Student: The target is a MaoC-like protein from Leptospira: MKENDAFEEEVIFSQEDVRKYADMSGDYNPIHFDSEYTKKTIFKFPIMHGLIGASAFSRILGTIFPGEGTIYRKQSLNFIQPMFVEQKYKVILKIMEIDSIKGSARIETKIINLEGSVVLSGEAIVYNEKFKFG

The starting minibinder is: QSLLDELKERPSSVTPEEIAQVLDEALAEGDLDNVAEARRSGEPGGPFLRAYDELADILEDAPPAKQSAVNRAFFTRLRRAGKLDELLQ

Predicted complex (target, then binder):
Amino acid sequence: MKENDAFEEEVIFSQEDVRKYADMSGDYNPIHFDSEYTKKTIFKFPIMHGLIGASAFSRILGTIFPGEGTIYRKQSLNFIQPMFVEQKYKVILKIMEIDSIKGSARIETKIINLEGSVVLSGEAIVYNEKFKFG
Amino acid sequence: QSLLDELKERPSSVTPEEIAQVLDEALAEGDLDNVAEARRSGEPGGPFLRAYDELADILEDAPPAKQSAVNRAFFTRLRRAGKLDELLQ
Repeated sequence: MKENDAFEEEVIFSQEDVRKYADMSGDYNPIHFDSEYTKKTIFKFPIMHGLIGASAFSRILGTIFPGEGTIYRKQSLNFIQPMFVEQKYKVILKIMEIDSIKGSARIETKIINLEGSVVLSGEAIVYNEKFKFG
Repeated sequence: QSLLDELKERPSSVTPEEIAQVLDEALAEGDLDNVAEARRSGEPGGPFLRAYDELADILEDAPPAKQSAVNRAFFTRLRRAGKLDELLQ
């Protein structure tokens, strides 16, 4: 793996994913579930928990790119636009910098919607033996 | 004459393309100058905000995918116009 290597993947999140996240985290904020509540806000319909979108970064880092053995050290996140269930998103990871002595990498992490607009941005710092010399 | 009047008659067959068309036509009327103020004051707002409110009413019983398409189209256009941050304050 080398600097400027990139990975992308389409994802769709469901209302069931939202329910599972709430059950696991305790985050039952009605903005994510209750249409009568949301219609009184700027969001007319329920929106996703932003951290559900970010969970795709964790899955890809730990299972695909760089994959097994990845240790997650830092993650910054900017929640730029709300995300919505049953919509296609493109998750994009790009290696910005490798420290081949330490085996660490700085990876740009972002999600864009079907219209090409960024909805979630940020950066991960990870360790994996794949980043080391040899 | 209006696509919105037609959509009120057939909410179950509304498409993402028709949602986008309604919002794009409303944007062409130049309605974004005071989006945040219109929402805070409770005033009806300009054509773009009214189009969103009407689409939300038309699709209030629609499946999540269709409701999400309305929100995706609305918030994408606000962000492109540079108006999203002031609305979320």

All structures and outcomes here are computed, and none has been checked by experiment.

In the first round, binder Tyr52 hydrogen-bonds to the target's Ile42 backbone and rests on Lys44, Phe75 contacts target Ile42, Phe43, Pro82 and Phe84, and Arg79 lies against target Ile80 and Gln81. Would binding suffer with Y52F, F75L and R79A?

Tutor: Yes, predicted binding suffers badly. Phe52 lacks the hydroxyl for that bond, Leu75 misses target Ile42, and Ala79 only grazes Gln81. The shorter side chains probably leave the interface underfilled.

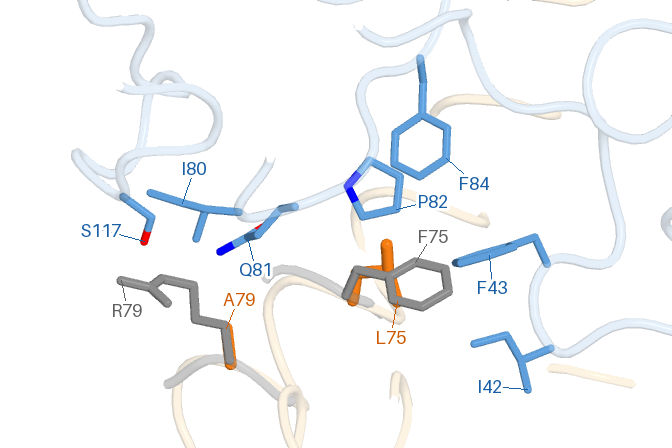
F75L and R79A near target Ile42, Phe43 and Gln81, with old side chains gray, new ones orange and target residues blue. Each close-up shows one of several predicted models, with close polar atoms joined by dashes; some don't hold up in repeat predictions, and the text doesn't count them.

Student: Binder Glu60 forms a salt bridge with target Lys39, and Leu84 leans on target Gln81. Is the binder worse than the parent, our best so far, after E60N and L84A?

Tutor: Yes, it is predicted to bind worse. Neutral Asn60 cannot form the salt bridge and Ala84 loses contact; either could matter.

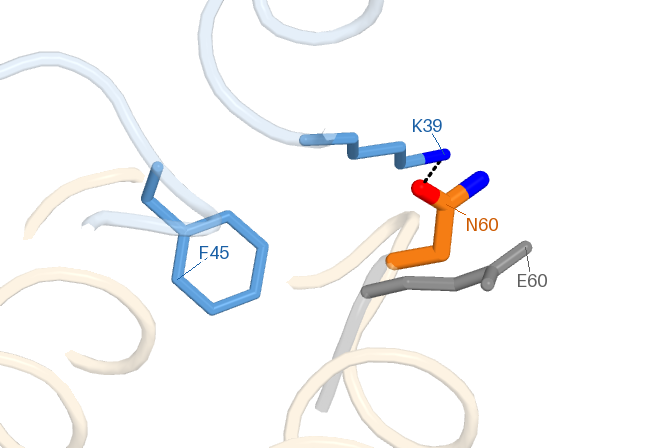
E60N beside target Lys39 and Phe45.

Student: Binder Ala56 sits against target Lys44 and Phe45, while Glu60 pairs with Lys39. Do A56L and E60D make a better binder?

Tutor: No, a worse one in the prediction. Leu56 keeps only target Lys44, and Asp60 has no lasting contact, suggesting that the acid needs glutamate's reach.

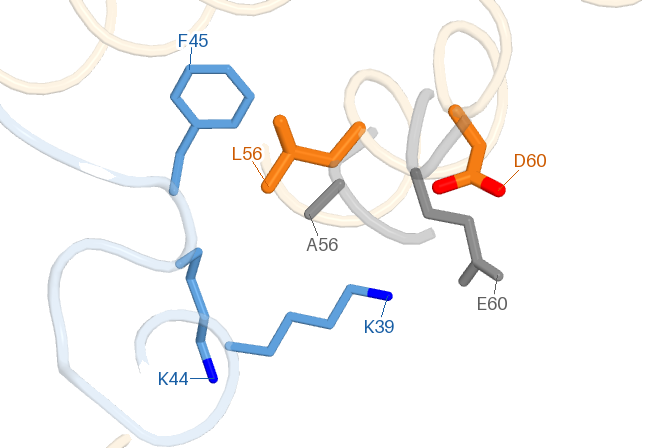
A56L and E60D near target Lys39, Lys44 and Phe45.

Student: Binder Ala69 grazes target Gln87, Phe75 fills the hydrophobic patch around target Phe43, and Arg79 meets Ile80 and Gln81. Would A69G, F75L and R79L hurt binding?

Tutor: Yes, severely, by prediction. No reliable bound arrangement emerges, so contacts cannot explain it, though glycine may weaken the helix.

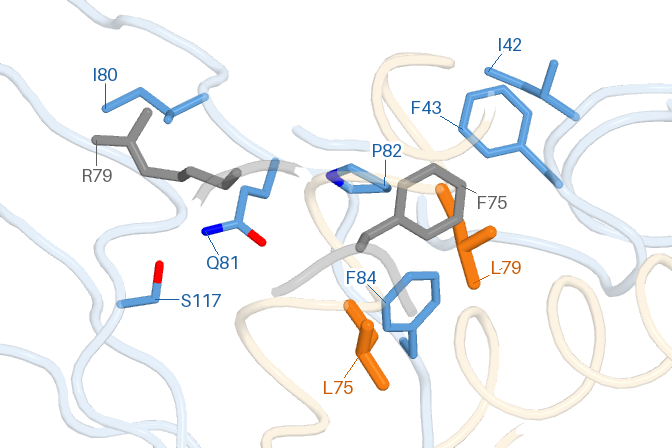
F75L and R79L, overlaid on the parent's pose, near target Phe43, Gln81 and Phe84.

Student: Binder Asp53 pairs with target Lys44, and Leu84 touches Gln81. Is binding weaker after D53E and L84K?

Tutor: Yes, predicted binding is far weaker. Glu53 hardly reaches target Lys44, Lys84 makes no stable contact, and binder Leu87 and Leu88 leave target Ile42. A charge at 84 may unsettle their helix.

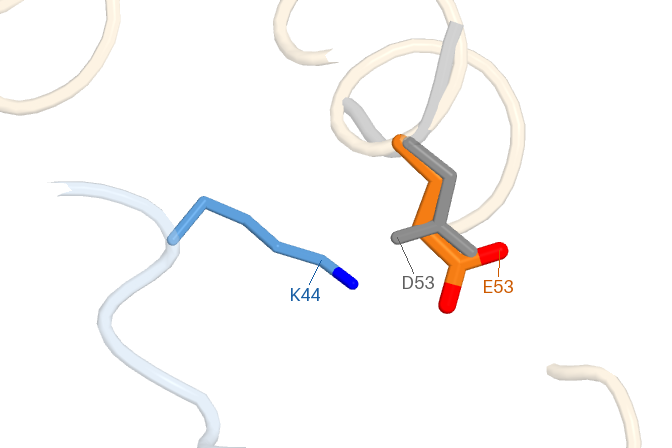
D53E beside target Lys44.

Student: Binder Pro64 skims target Val85 and Glu86, and Arg79 lies along Ile80 and Gln81. Do P64Y and R79D improve the binder?

Tutor: Yes, predicted binding improves, and this becomes the parent. Tyr64 settles against target Gln15 and Val85, Asp79 hydrogen-bonds to Gln81, and binder Arg80 gains a bond to target Ser117. Both the ring's added surface and the polar bonds plausibly help.

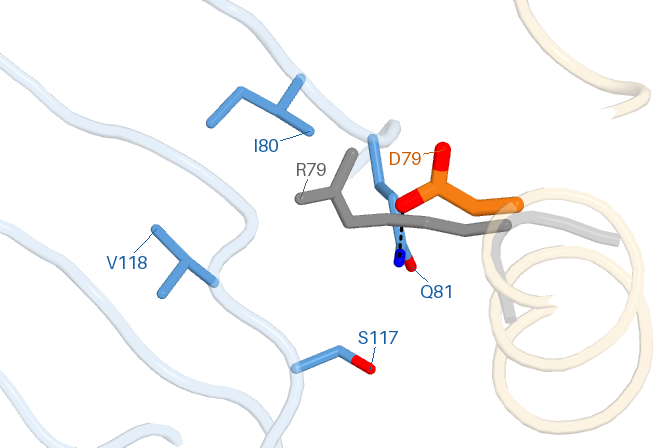
R79D near target Ile80, Gln81 and Ser117.

Student: Binder Ala56 touches target Lys44 and Phe45, and Phe75 occupies the hydrophobic patch. Would A56P and F75Y cost binding?

Tutor: Yes, predicted binding drops. Pro56 adds contact with target Lys39 but may strain its helix. Tyr75 trades target Ile42 and Phe43 for Gln81, perhaps because its hydroxyl suits the greasy patch poorly.

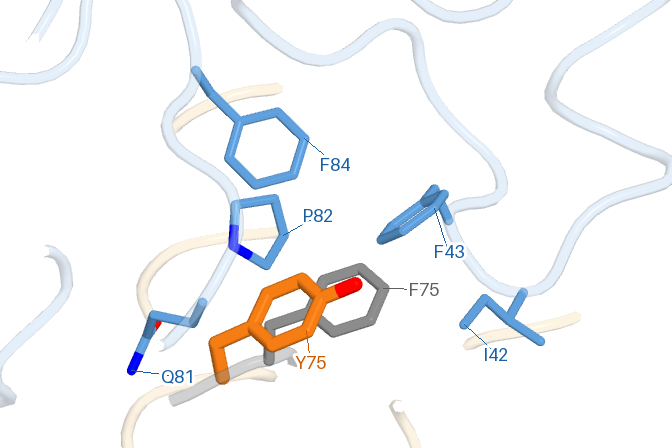
F75Y among target Ile42, Phe43, Gln81 and Phe84.

Student: Binder Tyr52 now just rests on target Lys44, and Arg77 pairs with target Glu115. Do Y52Q and R77N leave it worse than the parent?

Tutor: Yes, it is modelled to bind worse. Gln52 gains a bond to the target's Ile42 backbone, but Asn77 gives up the salt bridge and binder Asn71 leaves target Phe45. Those losses may outweigh the gain.

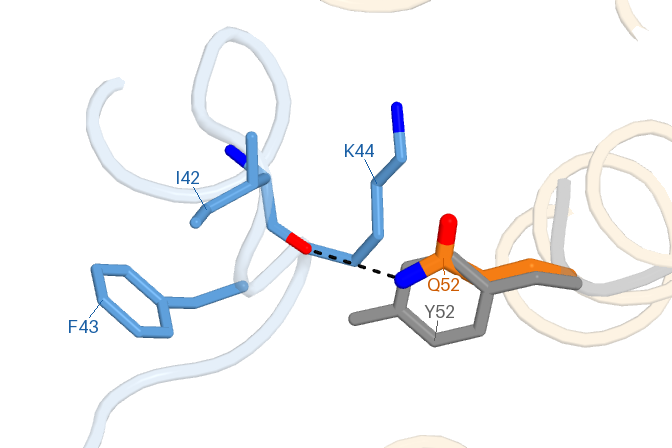
Y52Q near target Ile42, Phe43 and Lys44.

Student: Three binder residues surround target Lys44: Arg39 brings a like charge, Tyr52 leans on it, and Asp53 pairs with it. Do R39W, Y52K and D53N make a better binder?

Tutor: Yes, the prediction improves, giving a new parent. Trp39 spreads over target Lys40, Thr41, Ile42 and Lys44, Lys52 bonds to the Ile42 backbone, and binder Phe74 now meets Ile42 too. Asn53 loses the salt bridge. Broader packing probably compensates, though no substitution is isolated.

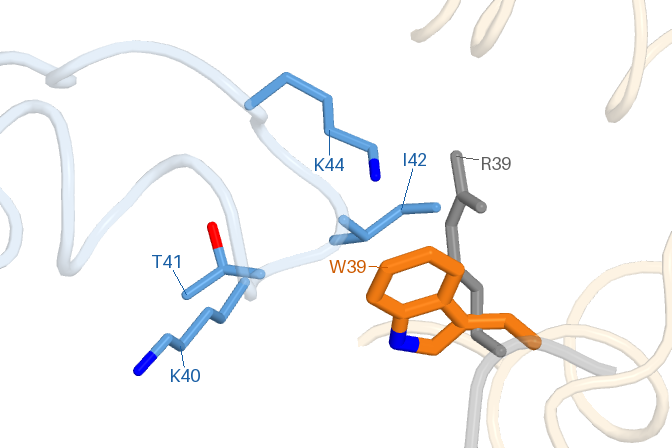
R39W beside target Lys40, Thr41, Ile42 and Lys44.

Student: Binder Phe75 still fills the patch, and Arg77 pairs with target Glu115. Would binding suffer with F75W and R77A?

Tutor: Yes, greatly, the prediction says. Trp75 keeps the same partners, but Ala77 loses the salt bridge and binder Trp39 leaves target Lys40 and Thr41. The larger ring may displace its neighbours.

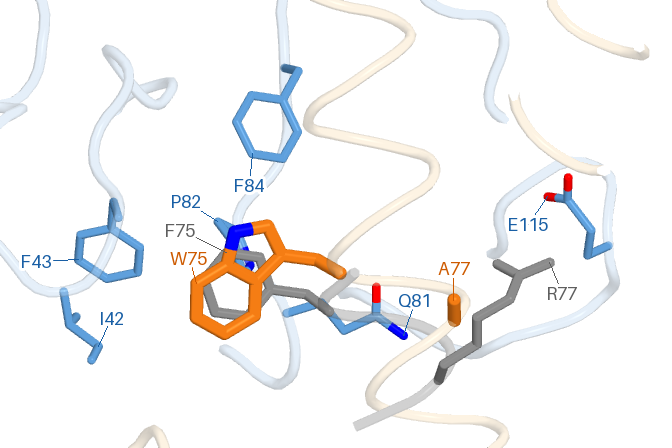
F75W and R77A with target Phe43, Phe84 and Glu115.

Student: Binder Leu59 grazes target Phe45, Asp79 bonds to Gln81, and Arg80 bonds to target Ser117 and the Glu115 backbone. Is the binder worse after L59Y, D79P and R80M?

Tutor: Yes, far worse by prediction. Tyr59 adds little, while Pro79 and Met80 lose contact. Neither can replace those hydrogen bonds, and proline probably distorts the helix.

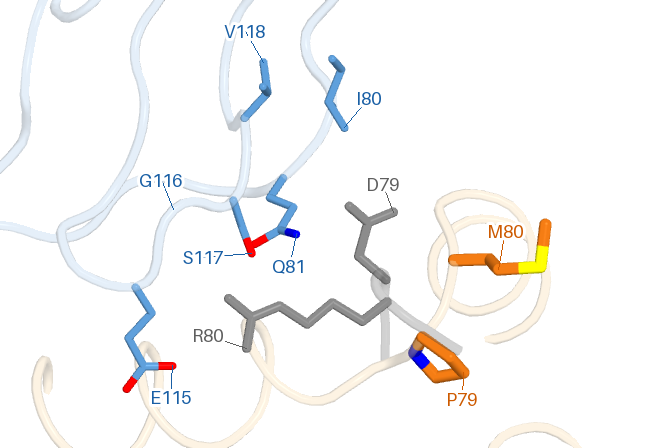
D79P and R80M near target Gln81, Glu115 and Ser117.

Student: Binder Arg72 bonds to target Gln87, touches Leu114 and pairs with Glu115, while Phe74 covers Ile42. Do R72V and F74I help?

Tutor: No, predicted binding is much worse. Val72 touches target Phe84 and Gln87 without polar bonds, and Ile74 loses Ile42. Both seem too short for the old roles.

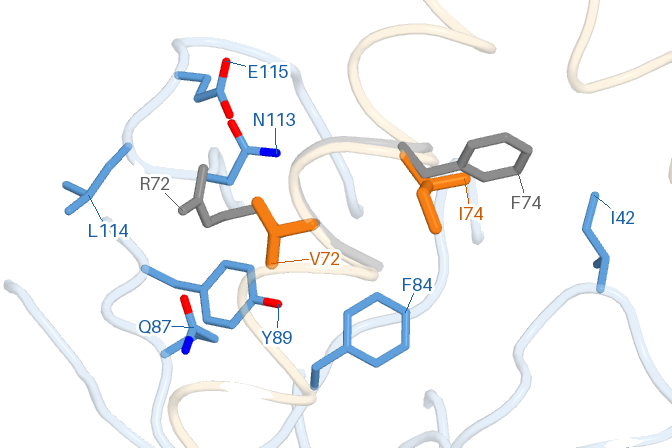
R72V and F74I near target Ile42, Gln87 and Glu115.

Student: With binder Phe74 on target Ile42 and Leu84 on Gln81, would F74A and L84I weaken binding?

Tutor: Yes, sharply in the prediction. Ala74 loses contact and Ile84 only brushes target Ile80, so the ring's size and leucine's shape may both count.

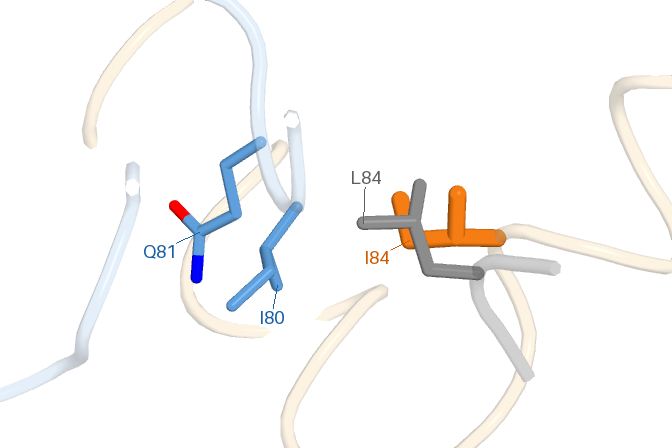
L84I near target Ile80 and Gln81.

Student: Binder Gln67 touches target Phe45, Ser68 bonds to the Val85 backbone, and Arg72 links Gln87 and Glu115. Is binding poorer after Q67R, S68N and R72V?

Tutor: Yes, it is predicted to be poorer. Arg67 and Asn68 preserve their predecessors' contacts, so Val72's missing salt bridge and hydrogen bond are the likelier cause.

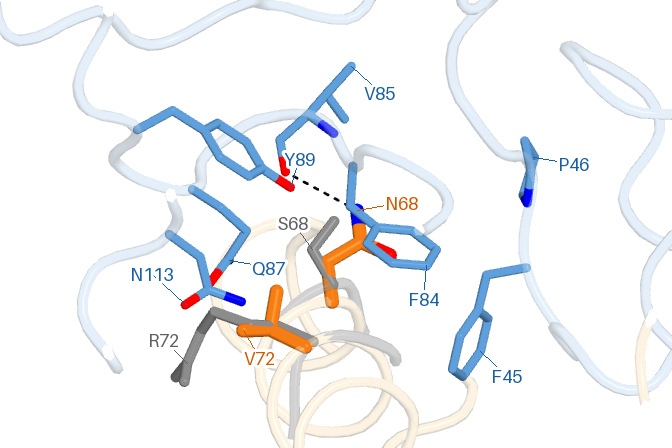
R72V and S68N near target Phe84, Val85 and Gln87.

Student: Binder Ala65 bonds through its backbone to target Gln87, Ala73 skims Glu115, and Leu88 lies on target Phe43 and Pro82. Do A65R, A73I and L88A make it better?

Tutor: No, predicted binding worsens. Arg65 and Ile73 add no contacts, while Ala88 loses both partners, probably exposing the hydrophobic patch's edge.

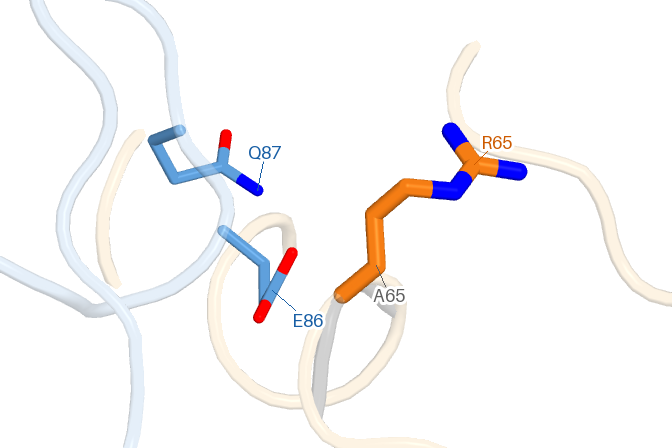
A65R beside target Glu86 and Gln87.

Student: Binder Ala65 holds target Gln87 by its backbone, and Phe75 sits in the patch. Would A65T and F75Y hurt?

Tutor: Yes, the predicted loss is large. Thr65 keeps the bond and adds target Glu86, but Tyr75 again loses Ile42, hinting that the hydroxyl fits poorly.

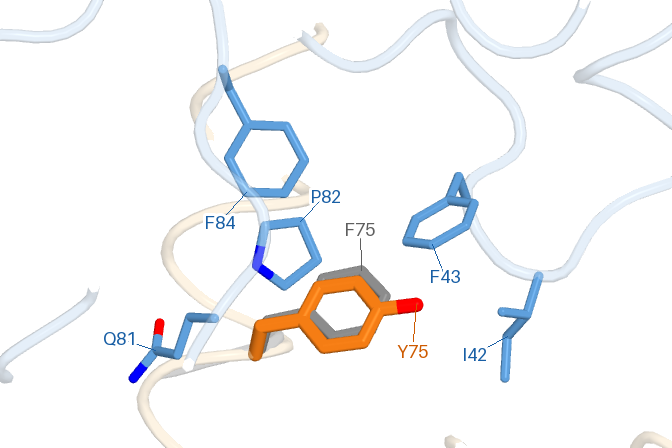
F75Y among target Ile42, Phe43, Pro82 and Phe84.

Student: Binder Ala56 touches target Lys44 and Phe45, Phe74 covers Ile42, and Asp79 bonds to Gln81. Is the binder worse after A56L, F74M and D79T?

Tutor: Yes, predicted binding is far worse. Leu56 and Met74 make no lasting contact, and Thr79 touches target Gln81 without bonding. Leucine may be too bulky here, and methionine too flexible.

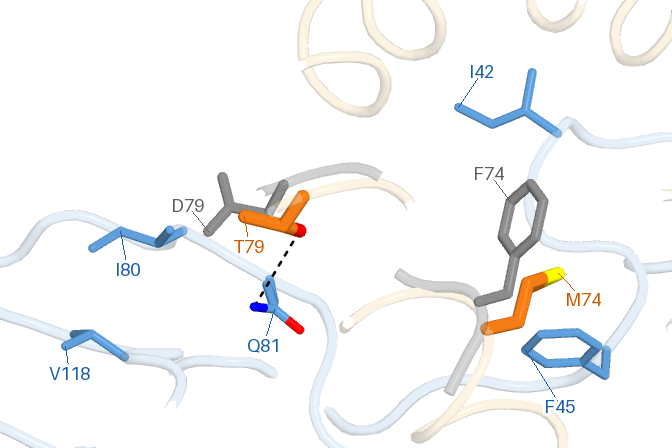
D79T and F74M near target Ile42 and Gln81.

Student: Which design is best overall, and what does this target want?

Tutor: The best predicted binder carries P64Y, R79D, R39W, Y52K and D53N: QSLLDELKERPSSVTPEEIAQVLDEALAEGDLDNVAEAWRSGEPGGPFLRAKNELADILEDAPYAKQSAVNRAFFTRLDRAGKLDELLQ

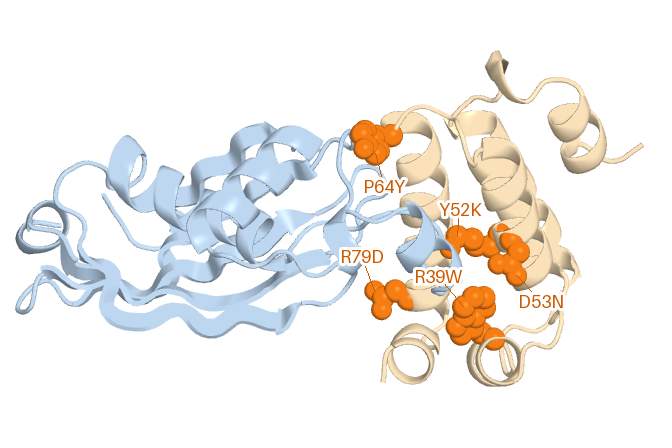
The whole final complex, target pale blue and binder pale orange, with side chains that differ from the start as orange spheres.

Tutor: The predictions favor hydrophobic cover for the target's Ile42, Phe43, Pro82 and Phe84, with binder Phe75 central and Phe74, Leu87 and Leu88 alongside. At the edges they favor aromatic Trp39 and Tyr64, small Ala56, and Leu84 against target Gln81.

The favored polar partners are binder Arg72, Arg77 and Arg80 around target Glu115, Asp79 for target Gln81, Glu60 for target Lys39, and Lys52 for the target's Ile42 backbone.

They disfavor replacing either phenylalanine, shortening those three arginines or Glu60, and putting proline or glycine within the contact helices. Substitutions always come in groups here, so each single-position preference remains an inference.